The target is the Rap1a immunity protein domain-containing protein from an Acetobacteraceae bacterium, possibly just one domain of it.

Target sequence: MKFSIKKSVLLASLLPAACFFFSSPQASAQRISKINGETLNHLCSTPKQFPICDAYLSGVADSEVWAAKYDEKVTRQAVPEAFCVPPAQSLGQMRGLVSAWLKAHPETGKAPAGKAVYLALHGSYPCQGAAAEKPETEAQKAQ

Starting minibinder: SIKEFEKLYKKAQNGELSPQEARQIAAEILDYMVENYGNDDSDVNEEELYRLIDYFRFFTFLQFFSRFFS

This is the structural model for those sequences.
């Protein structure tokens, strides 16, 4: 992996065609990790890889909390979280549930890992309080 | 390499990186960890791996931090 912050581009590229070429959508395609659900399942099922799995899962779980808070701040409306992990849940327990879910849903293996994790956590950790039921009617939670 | 992520970390501490750059760096760190530590045959360099994990968490947080305040 290389970060191409090259000063030589400033010296040689006064060509208008180069600027036109750089406006292509390539930058958008590079914002997403290349890991899919199959790779994620491997990371979360292999003890030597657990530190990578745990870092990713905790990052997604934490991001959901902040994404919901950000959306609520912007829209001025309460936004339900896609999943609710209990505070007592360990990363190892979460890893086990996600791994089991991914094995039960091999159709998610080709999806981006972030989508696969959201689906796994959504299915494993519903946001219904202790006894309350809250049906999932919001389509955006499925995406 | 880890040296490049260390340089980017220092740039971020100086406020020199955008939220989009932080998101891209986090994705690159994740891909790097999987490529270099995602196999059972990889060398056991736990110190390097945990430094990469720390950078990953930092840049993941940084992308949200800027969005939250912008």
């Amino acid at each position: 992996m290389k970060f191409s912050i090259k000063k030589s581009v400033l010296l040689a590229s006064l060509l208008p065609a180069a600027c036109f070429f750089f406006s292509s959508p390539q930058a958008s395609a590079q914002r997403i990790s290349k890991i899919n659900g199959e790779t994620l399942n491997h990371l979360c099922s292999t003890p030597k890889q657990f530190p990578i799995c745990d870092a990713y899962l905790s990052g997604v779980a934490d991001s959901e909390v902040w994404a919901a808070k950000y959306d609520e701040k912007v829209t001025r409306q309460a936004v339900p979280e896609a999943f609710c992990v209990p505070p007592a849940q360990s990363l190892g327990q979460m890893r086990g549930l996600v791994s089991a879910w991914l094995k039960a849903h091999p159709e998610t293996g080709k999806a981006p890992a972030g989508k696969a994790v959201y689906l796994a956590l959504h299915g494993s950790y519903p946001c219904q309080g202790a006894a309350a039921e809250k049906p999932e009617t919001e389509a955006q939670k499925a995406q | 390499s880890i040296k490049e992520f260390e340089k980017l970390y220092k740039k971020a501490q100086n406020g020199e990186l955008s939220p989009q750059e932080a998101r891209q760096i986090a994705a690159e760190i994740l891909d790097y960890m999987v490529e270099n530590y995602g196999n059972d045959d990889s060398d056991v360099n736990e110190e390097e791996l945990y430094r990469l994990i720390d950078y990953f968490r930092f840049f993941t947080f940084l992308q949200f931090f800027s969005r939250f305040f912008s």

All structures and binding effects here are computed predictions, not measurements.

The first step is Q20S/I53Y, and its predicted binding falls far below that of the parent (the best design so far), with no reliable pose. The binder's Gln20 has no steady target contact, whereas its Ile53, on helix 3, packs against target Pro51 and Ala55. Tyrosine may be too bulky for that spot, although the two mutations are not tested separately.

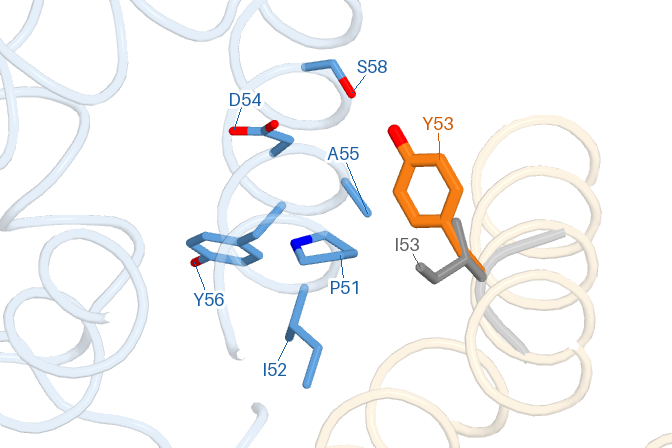
I53Y laid onto the earlier pose near target Pro51 and Ala55, with the old side chain gray, the new one orange and target residues blue. Dashes in these pictures mark polar contacts in a single prediction; the text follows the consensus of the predictions, so the two can differ.

The L30F/F68Y variant's predicted binding outperforms the parent's. On binder helix 2, Leu30 touches target Ile35 and Tyr56, and phenylalanine also reaches Leu43 and Ile52, plausibly filling this hydrophobic patch better. On helix 3, Tyr68 keeps Phe68's packing on target Trp66 and Tyr70, adds Lys69 and Lys73, and hydrogen-bonds to Lys73 through its own backbone. Binder Asp31 and Val34 give up some packing. Either mutation could account for the gain, and both carry forward.

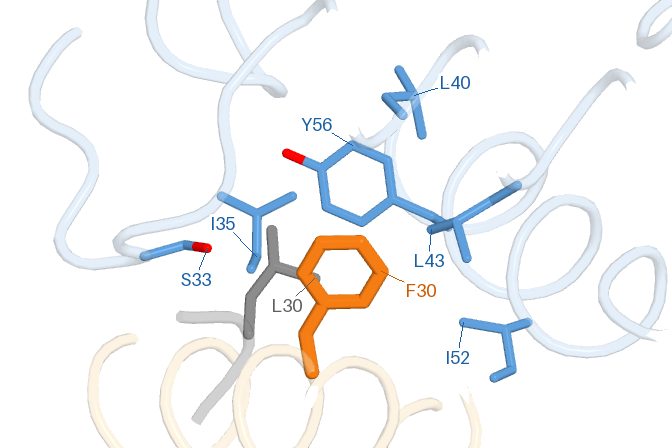
L30F among target Ile35, Leu43, Ile52 and Tyr56.

In the F30D variant, the binder's predicted hold on the target is far weaker, and no convincing pose emerges. A short, charged side chain replaces the ring that covers target Ile35, Leu43, Ile52 and Tyr56. The likely cost is both the lost packing and the stripping of water from a carboxylate in greasy surroundings. Phe30 stays.

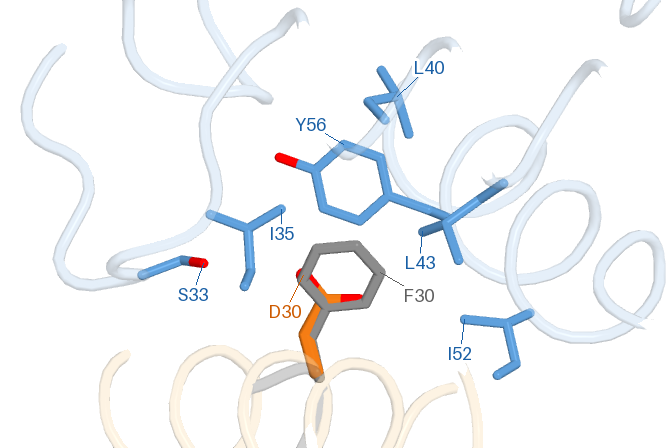
F30D laid onto the earlier pose beside target Ile35, Leu43, Ile52 and Tyr56.

With G38D applied, predicted binding is reduced. Gly38, at the end of binder helix 2, only grazes target His42, Leu43, Gln49 and Ile52. Aspartate hydrogen-bonds to His42 and packs on Leu43, so the added contacts don't explain the drop. Perhaps a charge against leucine costs more than the hydrogen bond repays. The parent is kept.

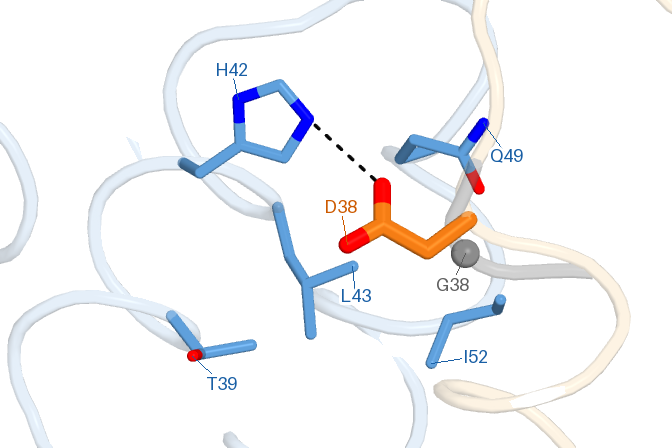
G38D near target His42, Leu43, Gln49 and Ile52.

Next is M33I/R67M, which matches the parent in predicted binding. Binder position 33 packs on target Ile52 as either methionine or isoleucine, and position 67 lies against target Tyr70 as either arginine or methionine. That suggests the arginine contributes through its long side chain more than its charge. Neither mutation is adopted.

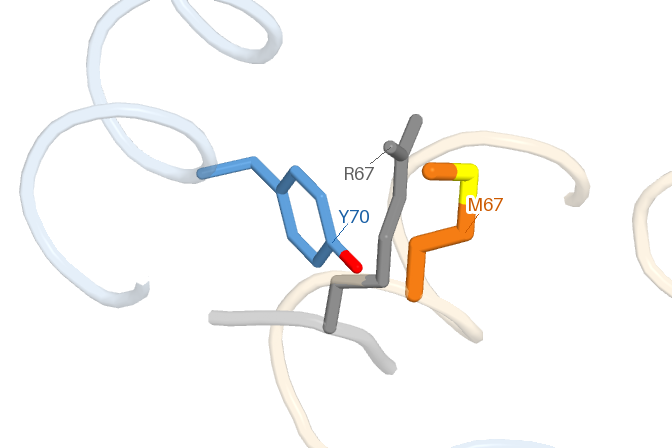
R67M beside target Tyr70.

The F64W variant is predicted to bind better than the parent. Phe64, on binder helix 3, packs against target Ser63, Trp66 and Ala67. Tryptophan keeps that packing and adds a hydrogen bond to Ser63. This mutation stands alone, so it gets the credit: an indole, with its broad face and NH donor, seems well suited to a nonpolar surface bordered by a hydroxyl. Trp64 joins the parent.

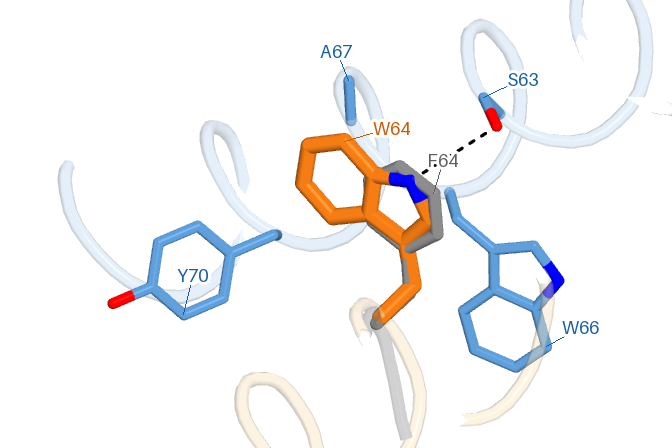
F64W with target Ser63, Trp66, Ala67 and Tyr70.

In the G38S/S42V/F56Y variant, the modelled hold on the target is stronger. Binder Ser38 makes a backbone hydrogen bond to target Gln49, while binder Tyr37 loses its own. In the loop, Val42 retains Ser42's backbone hydrogen bond to target Lys48, though binder Val44 stops packing on that lysine. Binder Tyr56 rests on the target's Ala55 and Tyr56, just as the phenylalanine does.

These trades don't clearly explain the gain or single out a mutation. Small, neutral serine may simply be easier to accommodate at 38 than aspartate. All three carry forward.

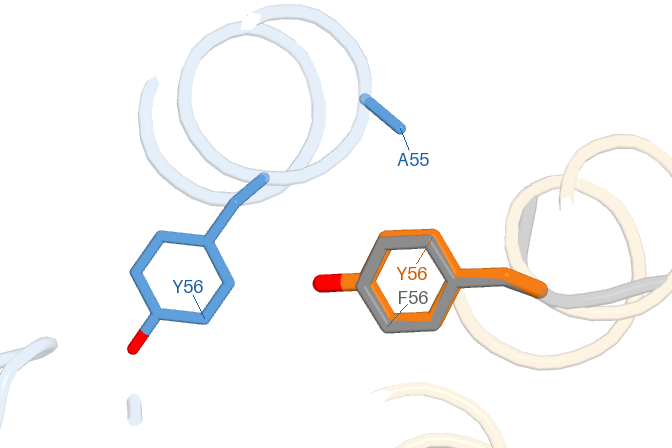
F56Y beside target Ala55 and Tyr56, with the old binder laid onto the new pose.

With E28W/S70Q applied, binding is expected to be maintained, although the pose shifts. Glu28 on binder helix 2 forms a salt bridge with target Arg31, and tryptophan replaces it with no lasting contact. The binder's terminal residue 70 only brushes target Lys73 either way. The salt bridge therefore looks dispensable, as exposed ion pairs often are. The parent stays.

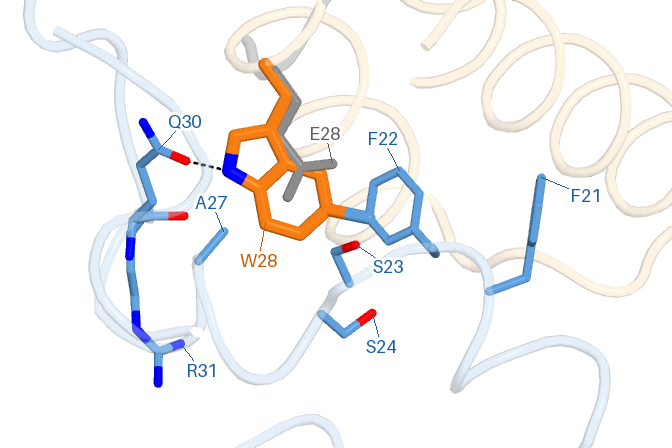
E28W near target Gln30 and Arg31.

The pair F5V/F69E underperforms the parent by a wide margin in the prediction. Position 5, on binder helix 1, has no steady target contact before or after, and position 69 stays in only glancing contact with target Lys73, forming no salt bridge as glutamate. The contacts don't explain the loss. Removing two aromatic rings might weaken the binder's own packing.

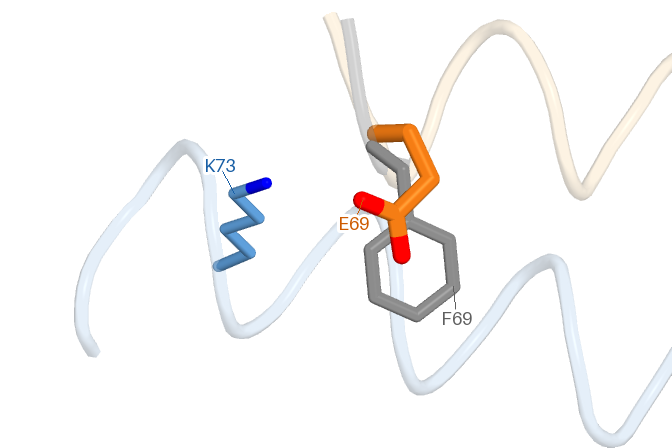
F69E near target Lys73, with the old binder laid onto the new pose.

The L8Y/D31W variant's computed binding also falls far short of the parent's, and the pose moves. Binder position 8 makes no steady target contact in either form. Asp31, on helix 2, hydrogen-bonds to target Ser33 and the backbone of Lys34, whereas tryptophan packs on Arg31, Lys34 and Ile35 and makes neither bond. Bulk is probably a poor substitute for a carboxylate against this loop, though L8Y may share the blame.

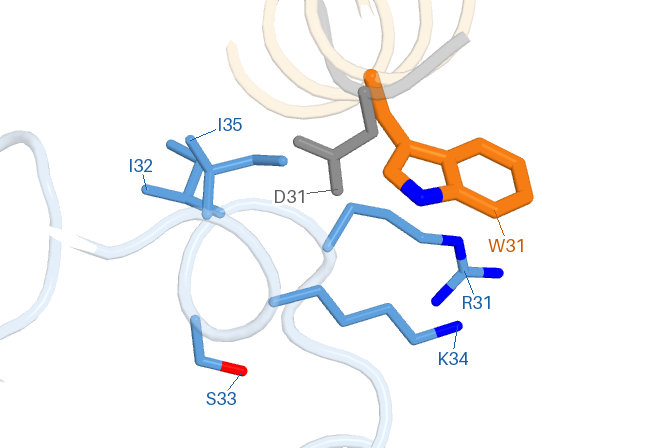
D31W along target Arg31, Ser33, Lys34 and Ile35.

In the N39Y/Y68W variant, the predicted hold is weaker. Binder loop residue 39 only skims target Lys48 and Gln49 before and after. Trp68 still packs on target Trp66, Lys69 and Lys73 but lacks Tyr68's backbone hydrogen bond to Lys73. The pose shifts, and binder Asp40 loses its hydrogen bond to target His42. Either larger ring could be nudging the binder out of place, and both are dropped.

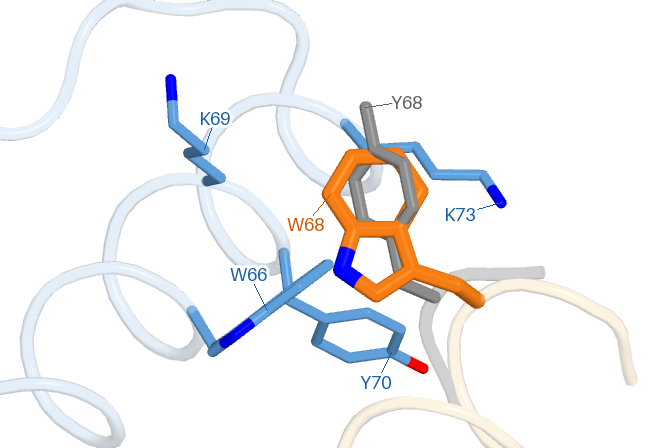
Y68W with target Trp66, Lys69, Tyr70 and Lys73.

With F5H/E28K/V34T applied, predicted binding is greatly reduced, and no dependable pose is found. Threonine puts a hydroxyl where binder Val34 packs on target Ile35, lysine puts a like charge near target Arg31, and histidine replaces Phe5 away from the interface. Losing the salt bridge alone is an unlikely cause, given E28W, but charge repulsion, poorer packing or a disturbed fold could each contribute.

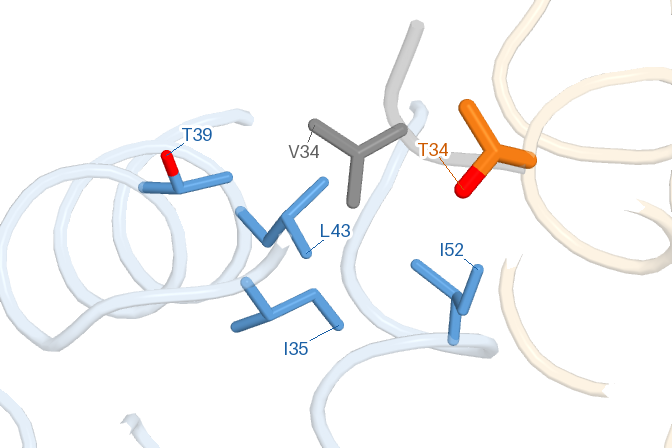
V34T near target Ile35, Thr39, Leu43 and Ile52.

The set F5N/E28Y/F30Y is likewise predicted to do far worse than the parent. Binder Tyr30 keeps the packing on target Ile35, Ile52 and Tyr56 and adds a hydrogen bond to the Ile52 backbone. However, the pose shifts, binder Tyr56 loses touch with target Tyr56, and Tyr28 trades the salt bridge for a faint contact with target Gln30. Asn5 makes no steady target contact. Every variant replacing Phe5 fares very poorly, which hints at a structural role, but each carries other mutations too.

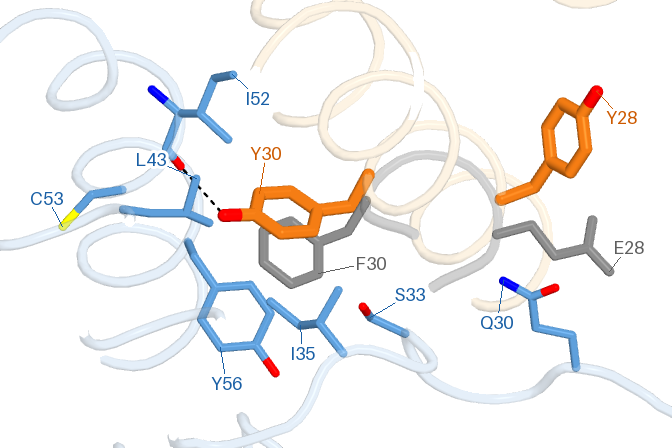
F30Y and E28Y with target Gln30, Ile35, Ile52 and Tyr56.

The Q24R variant's modelled binding parallels the parent's. Gln24, on binder helix 2, hardly reaches target Arg31, and arginine settles on no partner at all. There seems little to gain or lose at this edge of the interface, and Gln24 stays.

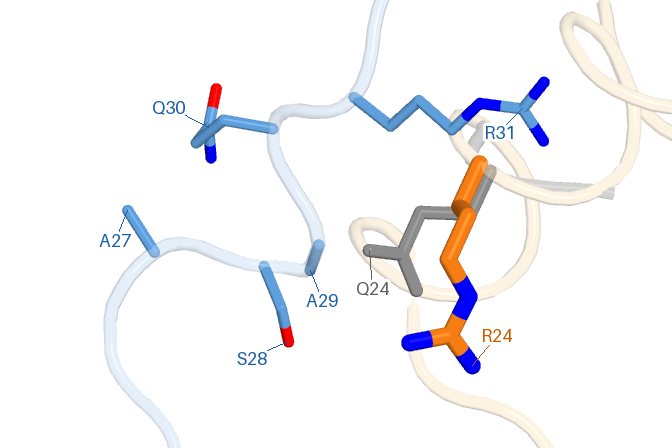
Q24R near target Gln30 and Arg31.

In the E4I/D40T variant, the expected hold on the target is far weaker. Binder position 4 has no steady target contact either way. Asp40, in the binder's loop, hydrogen-bonds to target His42 and Gln49, and through its backbone to Lys48. Threonine keeps none of these, and binder Val42 loses its backbone bond to Lys48 too. Asp40 probably anchors the loop, though an effect of E4I can't be excluded.

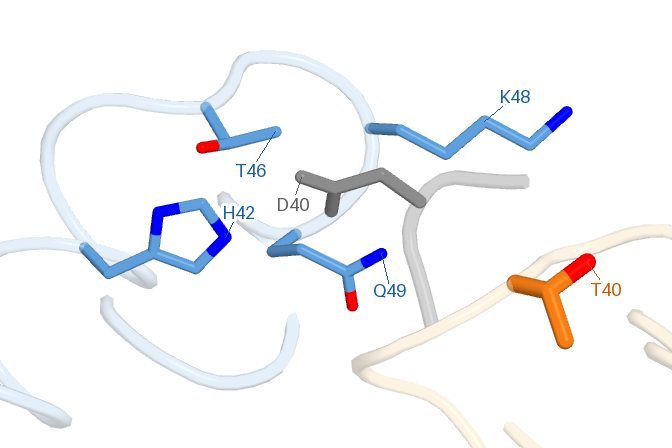
D40T near target His42, Lys48 and Gln49.

With S1L applied, predicted binding drops sharply. Neither serine nor leucine at the binder's N-terminus makes steady contact with the target, so the interface offers no explanation. Serine is good at capping the start of a helix, but a role for that here is only a guess. Ser1 is retained.

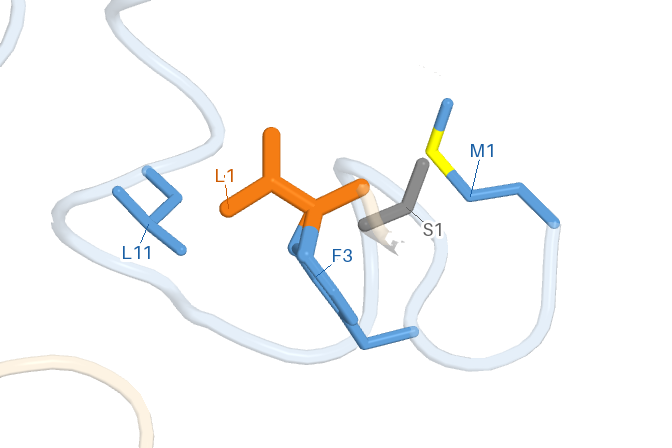
S1L with target Met1, Phe3 and Leu11, the old binder laid onto the new pose.

The combination S1V/L8M/V34I falls far behind the parent in predicted binding. Binder positions 1 and 8 still lack steady target contacts, while residue 34 switches its packing from target Ile35 to Leu43. Binder Trp64 loses its hydrogen bond to target Ser63, and Asp31 stops packing on target Ser33. The extra methyl group may unsettle the fit, but replacing Ser1 is costly by itself in S1L, so V34I can't be singled out.

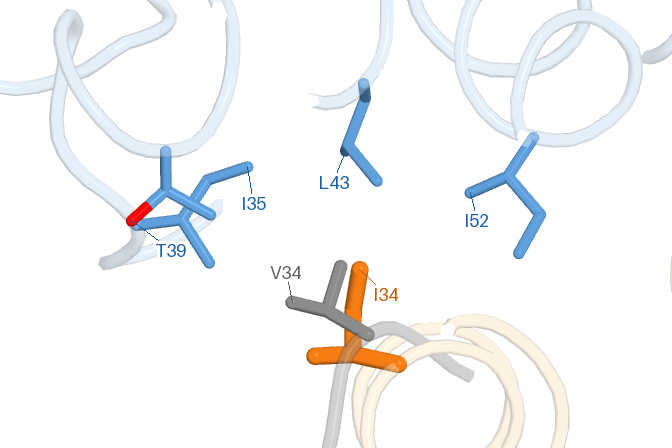
V34I with target Ile35, Thr39, Leu43 and Ile52.

The best design overall carries L30F/G38S/S42V/F56Y/F64W/F68Y. It is predicted to bind far better than the starting design, with a confidently modelled interface.

Final sequence: SIKEFEKLYKKAQNGELSPQEARQIAAEIFDYMVENYSNDDVDVNEEELYRLIDYYRFFTFLQWFSRYFS

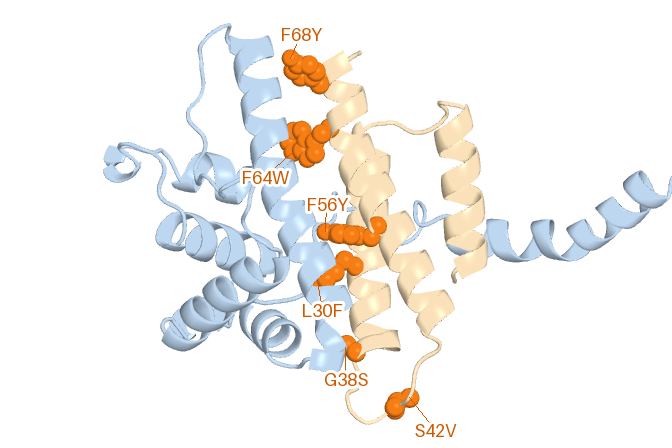
The whole final complex, with the target pale blue, the binder pale orange and side chains that differ from the start as orange spheres.

The predictions favor a binder that covers two largely nonpolar regions of this target. At the first, binder Phe30 sits on target Ile35, Ile52 and Tyr56, with Val34, Leu49, Tyr50, Ile53 and the binder's own Tyr56 extending the packing across to target Pro51 and Ala55. At the second, around target Ser63, Trp66 and Tyr70, they favor tryptophan at binder position 64, the only gain traced to a single mutation. Tyrosine at 68 and a long side chain at 67 complete that patch.

On the polar side, they favor keeping binder Asp31 against target Ser33 and Lys34, and Asp40 against His42, Lys48 and Gln49, with a small neutral residue at 38. Binder positions 24, 28, 33 and 70 tolerate some change.

The clearest things to avoid are aspartate at binder positions 30 and 38 and leucine at position 1. Extra bulk at 31 or 53, tryptophan at 68, and replacing Val34, Phe5 or Leu8 also look unfavorable, though that evidence comes only from combined mutations.